Scientist: The target is a calponin-homology (CH) domain-containing protein from Hexacorallia: MAFRPFHPSAADSKGKMASKWDKETARDICAWIQRATGESVPSDDPTSFAETLNDGQTLCKLANQIKPGAIKKINKMKMPFHKMENIGWFSDFLREYGVQAEYIFVTVDLYEKQNVPQVLIALKWLKIESEKKGVKL

The starting minibinder, 71 residues long, is: QTFAEMLDYPLQATDEGRPSPRNQIELYQWLARQLRESLASGAAKTRRDRIEHRRMIREAERRIAAIRAAQ

Backbone model:
């Protein structure tokens, strides 16, 4: 069962995101993403963080750096379903790689910015799990 | 029409890049929510548009049920 609790409206979610944004963790995770993928992700603001990751492409590239071949296709088209497929493939990878369910996010947490701090939490625990497995990025 | 295109978009049936059943359900749930929000906001202005939106919601829900039953 992967059903997420009720998410507030977009305006309410933005206010909650700002109050929950762990800038120190975000800076660490964004630096890690840049080392792994070469792509720059803003760390100071959850909205800009989510917008940069919105199409799921950088996240899928990160997964493939951690485990080569983990995600076989990365959609490049800008249609909503293509972006959400990318994000969904990344969240499936998190589960398969061993990130605990309570740290994983659903597609709309990122795509609709309904819970961007949860995305950061998932990435933090992915980094921890990858280091536990000996991955050096 | 964007909604109809999304509903008719074949979720990839190839050996590569196929969304998991969980991800497929998330996509259809998101689409149904967009359609419901369109009805509630009055964005579906004509009677014909509102009927078509309701049809698409039922189809999305039917597809979700079919995916769940296959698991």
């Amino acid at each position: 069962m992967a059903f997420r609790p009720f998410h507030p409206s977009a305006a309410d979610s933005k206010g909650k995101m700002a109050s929950k944004w762990d800038k120190e963790t975000a800076r660490d995770i964004c630096a890690w993403i840049q080392r792994a993928t070469g792509e720059s992700v803003p760390s100071d603001d959850p909205t800009s963080f989510a917008e940069t990751l919105n199409d799921g492409q950088t996240l899928c590239k990160l997964a493939n750096q951690i485990k080569p071949g983990a995600i076989k296709k990365i959609n490049k088209m800008k249609m909503p379903f293509h972006k959400m497929e990318n994000i969904g493939w990344f969240s499936d990878f998190l589960r398969e790689y061993g990130v605990q369910a309570e740290y994983i996010f659903v597609t709309v947490d990122l795509y609709e910015k309904q819970n961007v701090p949860q995305v950061l939490i998932a990435l933090k625990w992915l980094k921890i799990e990858s280091e536990k497995k000996g991955v050096k990025l | 029409q964007t909604f109809a295109e999304m509903l008719d978009y074949p979720l990839q049936a190839t050996d590569e890049g196929r969304p998991s059943p969980r991800n497929q359900i998330e996509l259809y749930q998101w689409l149904a929510r967009q359609l419901r929000e369109s009805l509630a906001s009055g964005a579906a202005k004509t009677r014909r548009d509102r009927i078509e939106h309701r049809r698409m919601i039922r189809e999305a829900e039917r597809r979700i049920a079919a995916i769940r039953a296959a698991q």

Where do they meet?

Colleague: On a mostly helical surface. Binder M6, Y9, L27, W30 and L31 gather around target F81, with L27 and W30 also reaching target M84. Binder S20 and E26 hydrogen-bond to target D92 and T107, respectively. All structures and binding changes here are computed, not measured.

Scientist: If the first step introduces L27M/S38A, should we expect improvement?

Colleague: Yes, a large one is predicted, making this the parent, our best design so far. In binder helix 2, M27 keeps leucine's contacts with target F81 and M84, while position 38 has no steady contact. Flexible methionine may fit better, but neither substitution is isolated.

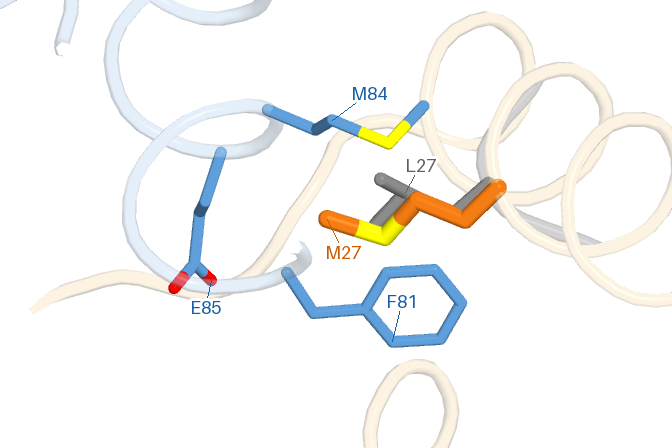
L27M beside target F81, M84 and E85, with the old side chain gray, the new orange and target residues blue. Dashes in these pictures mark polar contacts in a single prediction; a bond that most other predictions lack is treated as absent in the text.

Scientist: Is P10L likely to hurt the interaction?

Colleague: No, predicted binding stays about the same, and the parent stands. Proline and leucine both touch target F81 from helix 1, so the larger side chain apparently adds little.

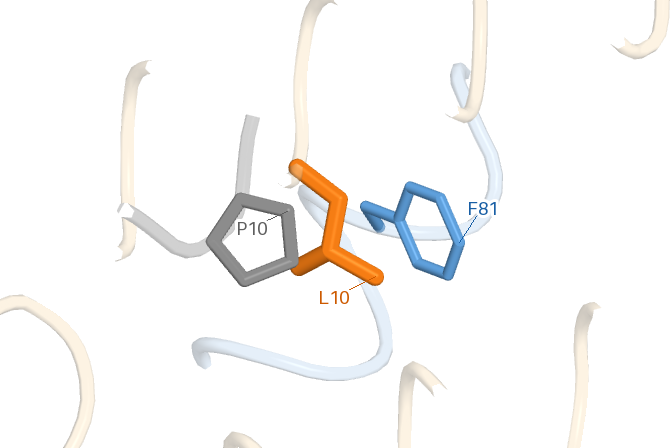
P10L beside target F81.

Scientist: Is the interaction likely to be reinforced by E16M/R22H/N23H/Q34D?

Colleague: No, it is predicted to be greatly undermined. Binder M16 gains contact with target I71, K72 and W89, but H22 loses target R95, and H23 trades a hydrogen bond to the target's M84 backbone for bonds to G88 and D92. Binder D34 loses a faint contact with target E112, possibly through repulsion. No single culprit emerges.

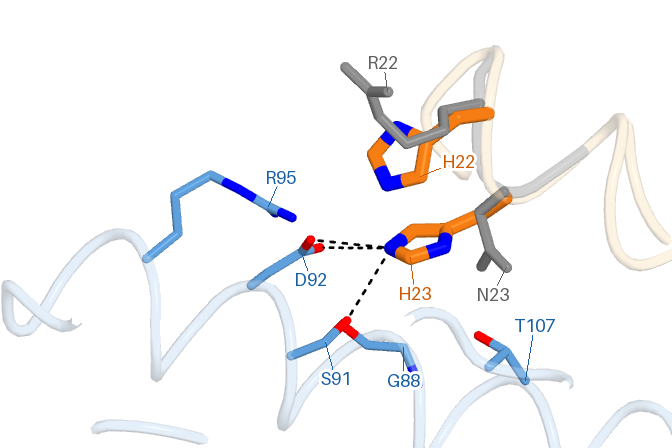
N23H/R22H near target G88, D92 and R95, with the old binder laid onto the new pose.

Scientist: How does M6Q/Q34K stack up against the parent?

Colleague: Far behind in predicted binding, with no reliable placement on the target. Binder M6 rests against target P80 and F81, which polar glutamine may suit poorly, though Q34K could contribute.

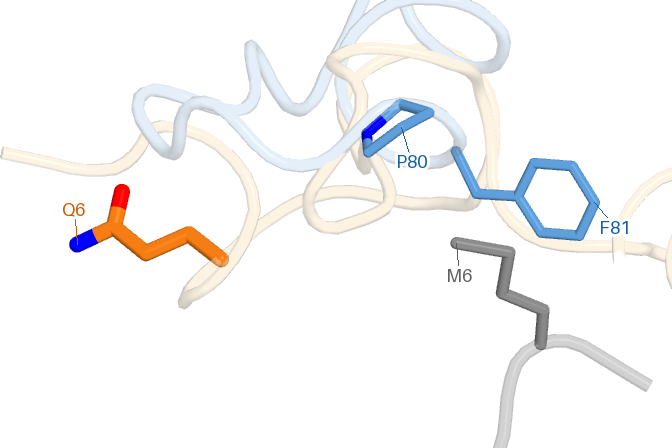
M6Q near target P80 and F81, overlaid on the parent's pose.

Scientist: Should we expect M27E to improve the binder?

Colleague: No, expect a steep decline. The binding arrangement becomes uncertain. Methionine lies against target F81 and M84, and burying a carboxylate among those nonpolar groups is probably costly.

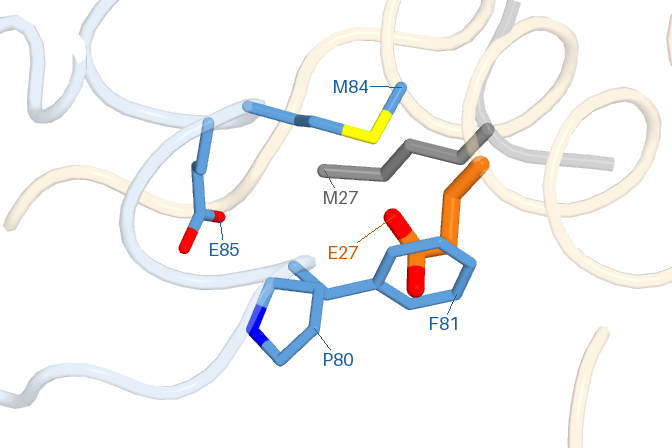
M27E near target F81, M84 and E85, overlaid on the parent's pose.

Scientist: Would Q1F/M6A/G17P/S20P hurt?

Colleague: Yes, severely in the prediction, which finds no dependable pose. Alanine shortens the binder side chain covering target P80 and F81, and S20P removes the hydroxyl available to target D92. The prolines may also distort the binder's loop.

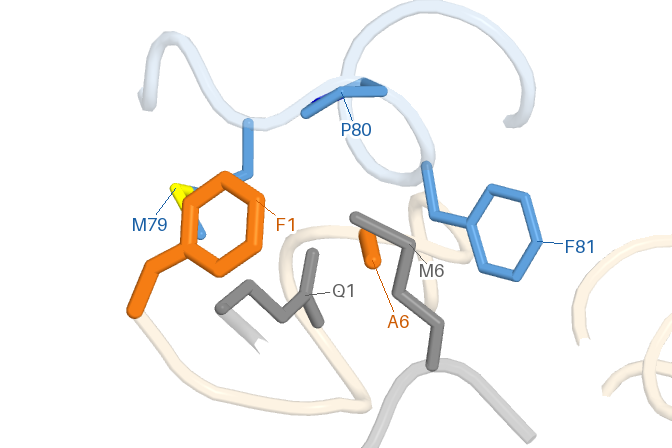
Q1F/M6A near target M79, P80 and F81, overlaid on the parent's pose.

Scientist: Is M6S/Y9K/P10S/E16W likely to reinforce binding?

Colleague: No, a large loss is expected. Binder W16 reaches target F81 and H82, and S10 still meets F81, but S6 only grazes target M79. K9 loses tyrosine's hold on target F81, H82 and E85. Helix 1 probably gives up too much nonpolar surface.

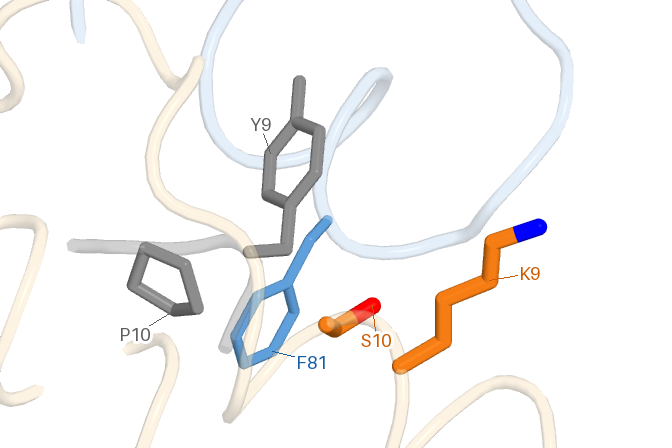
Y9K/P10S beside target F81, with the old binder laid onto the new pose.

Scientist: How does Y9K/R18K/W30F/R33H compare with the parent?

Colleague: It is predicted to fall far behind, and its placement is unclear. Binder Y9 loses its ring, while phenylalanine lacks the NH that W30 offers target E112. Either could matter, as could the arginine replacements.

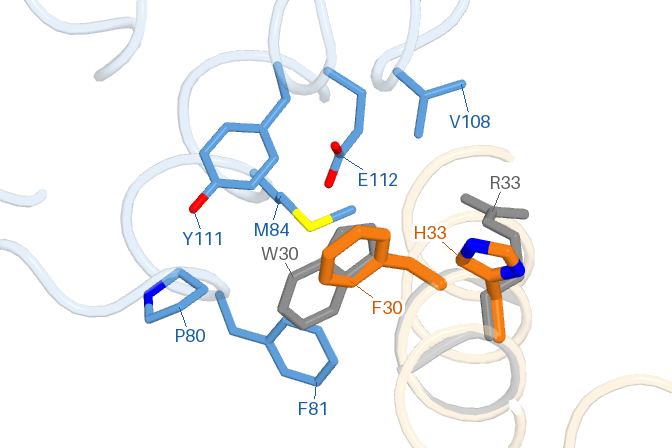
W30F/R33H near target F81, V108, Y111 and E112, overlaid on the parent's pose.

Scientist: If we introduce M6L/P10L/A43E/A60V, should the binder improve?

Colleague: Yes, improvement is expected, and this becomes the parent. Binder L6 contacts target M79 and F81 instead of P80 and F81, and L10 stays against F81. Binder R18 gains a salt bridge to target E85, while E43 and V60 make no steady contact. P10L alone changes little, suggesting the other substitutions contribute, though their shares are unknown.

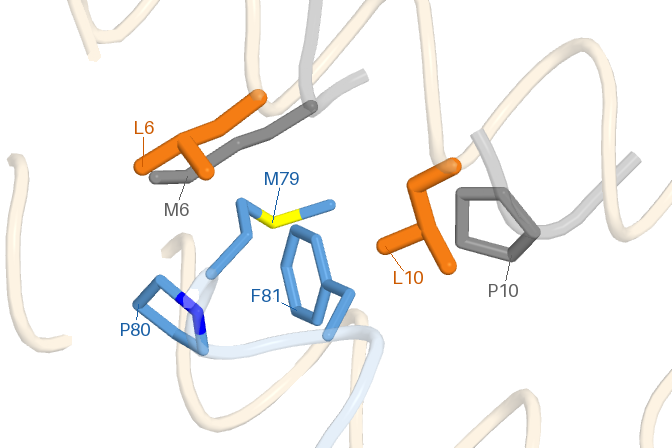
M6L/P10L beside target M79, P80 and F81.

Scientist: Is M27Y likely to hurt?

Colleague: Yes, predicted binding drops sharply, leaving no trustworthy pose. Binder M27 now fits among target F81, M84 and E85, where a rigid aromatic ring may be too bulky.

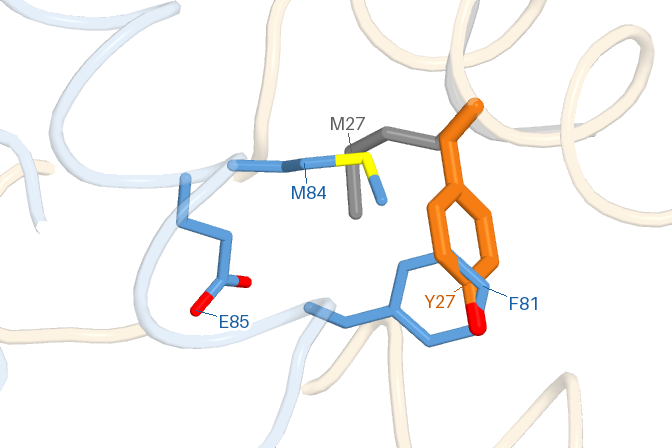
M27Y near target F81, M84 and E85, overlaid on the parent's pose.

Scientist: Would E26K/M27I strengthen the interaction?

Colleague: No, it should weaken greatly, and the model cannot place it reliably. Lysine cannot accept hydrogen bonds from target T107 as binder E26 can, and branched isoleucine may fit methionine's space poorly. Their effects cannot be separated.

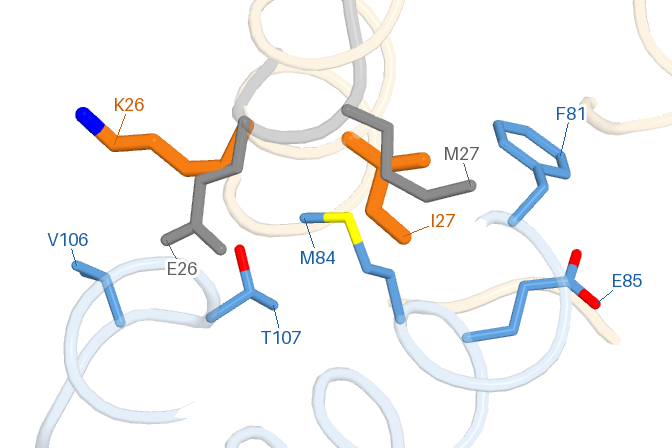
M27I/E26K beside target F81, M84, V106 and T107.

Scientist: How does L6V stack up against the parent?

Colleague: Far behind, by prediction. Leucine reaches target M79 and F81, whereas valine holds no lasting contact. It is still hydrophobic, so reach probably matters, although valine also suits helices less well.

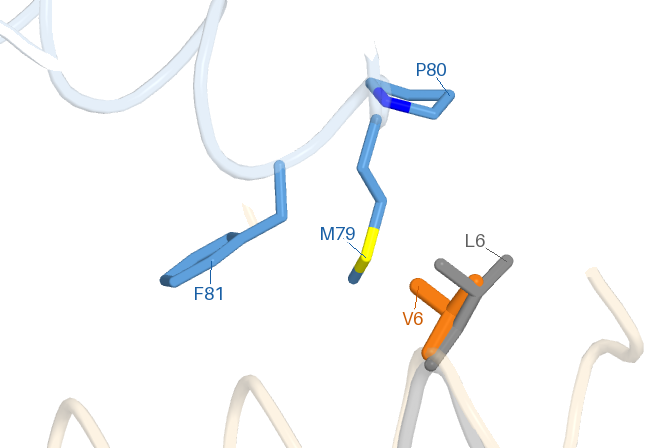
L6V near target M79, P80 and F81.

Scientist: Should we expect a gain from Y9D/W30V?

Colleague: No, expect a large decline. The binder shifts, and D9 retains only target F81. V30 still touches target M84, Y111 and E112, but loses P80, F81 and the hydrogen bond to E112. The large rings may help set the binder's orientation.

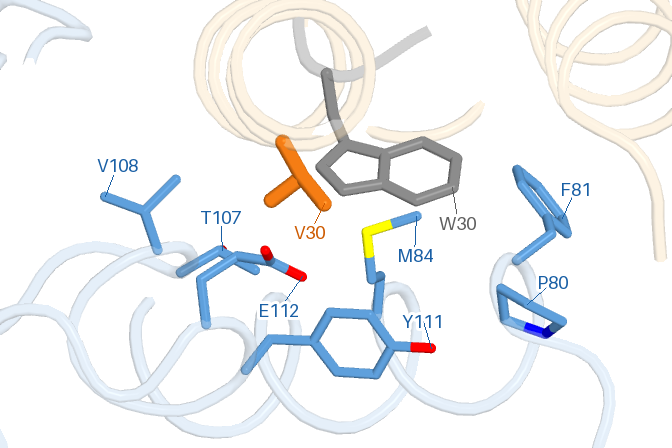
W30V near target F81, M84, Y111 and E112.

Scientist: Is Q34Y likely to harm binding?

Colleague: No, the prediction is about level, so the parent stays. Both side chains only brush target E112, suggesting that this position lies at the rim.

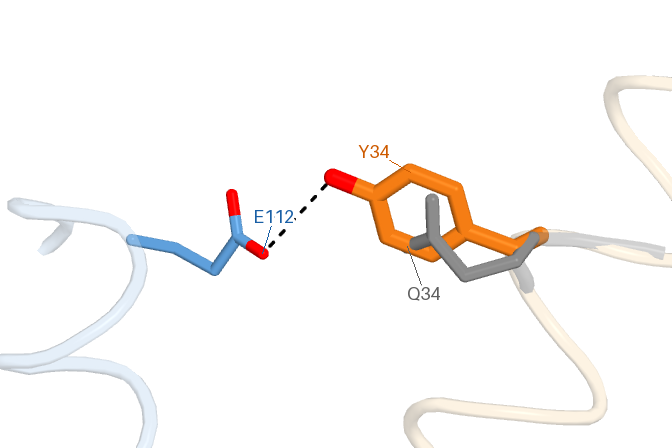
Q34Y near target E112.

Scientist: Is the interaction likely to be reinforced by P19N?

Colleague: Yes, it is predicted to strengthen, giving a new parent. The binder's loop proline only skims target E85 and W89, whereas asparagine hydrogen-bonds to both. Its amide can donate and accept, which plausibly suits a carboxylate and an indole NH. Binder R18 also regains a backbone hydrogen bond to target W89.

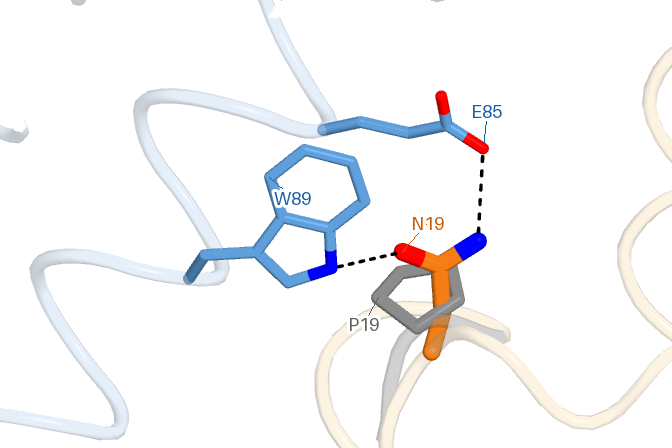
P19N beside target E85 and W89.

Scientist: Where does Y9Q/A13Y/S20L/E26W stand against that parent?

Colleague: Far behind in modelled binding. Binder Y13 picks up target F81 and E85, but Q9 keeps only F81. L20 and W26 still touch target D92 and T107, respectively, without the hydrogen bonds. The added bulk apparently fails to compensate.

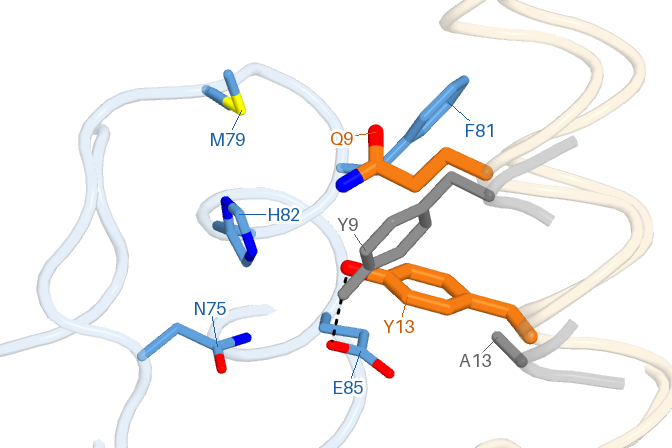
Y9Q/A13Y near target M79, F81, H82 and E85.

Scientist: Would introducing S20N/M27K improve things?

Colleague: No, expect a major decline, with the pose unresolved. Lysine brings charge beside target F81 and M84, probably the same problem as glutamate. S20N may also disturb the hydrogen bond to target D92.

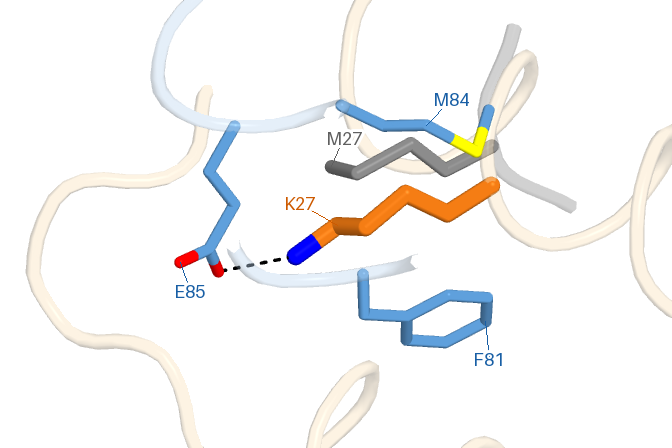
M27K beside target F81, M84 and E85.

Scientist: Is L31E likely to hurt the interaction?

Colleague: Yes, the predicted loss is large, and no convincing pose remains. Binder L31 hardly meets target F81, so direct contacts explain little. A charge here might disrupt the nearby hydrophobic cluster or the binder's own packing.

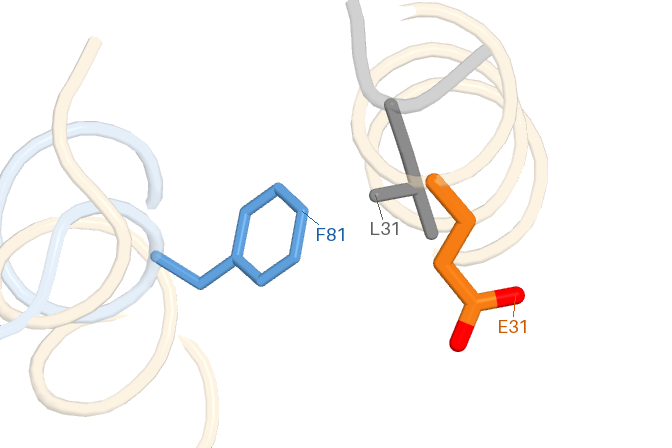
L31E near target F81, overlaid on the parent's pose.

Scientist: Would Y9E/L31E reinforce it?

Colleague: No, far weaker binding is expected, again without a clear placement. Y9E swaps the ring for an acid near target E85, but L31E alone already gives a large loss, so Y9E's share is unknown.

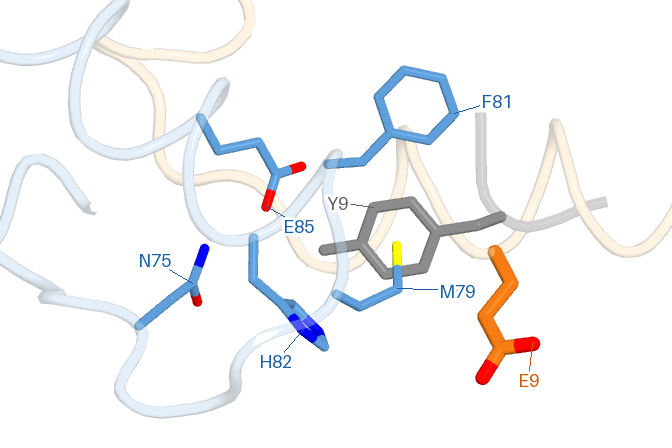
Y9E near target M79, F81, H82 and E85, overlaid on the parent's pose.

Scientist: Which design comes out best overall?

Colleague: The one carrying M6L/P10L/P19N/L27M/S38A/A43E/A60V, predicted to bind far better than the start, with a confidently modelled interface: QTFAELLDYLLQATDEGRNSPRNQIEMYQWLARQLREALASGEAKTRRDRIEHRRMIREVERRIAAIRAAQ

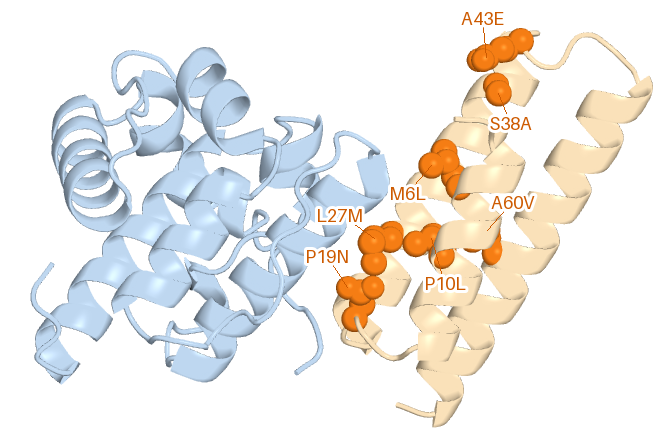
The final complex, with the target pale blue, the binder pale orange and side chains differing from the start as orange spheres.

Scientist: What does this target want from a binder?

Colleague: The predictions favor a well-fitted nonpolar cluster around target F81 and M84. On the binder, that means leucine's reach at 6, flexible methionine at 27 and leucine nearby at 31. Aromatic Y9 and W30 combine broad contact with hydrogen bonds, though they are only ever replaced alongside other residues.

Beside that cluster, the predictions favor polar partners: binder N19 for target E85 and W89, S20 and N23 for target D92, and E26 for target T107. Of these, only N19's benefit is isolated. Binder positions 10 and 34 tolerate some change. Avoid charge at 27, an acid at 31, a bulky ring at 27 and a short side chain at 6.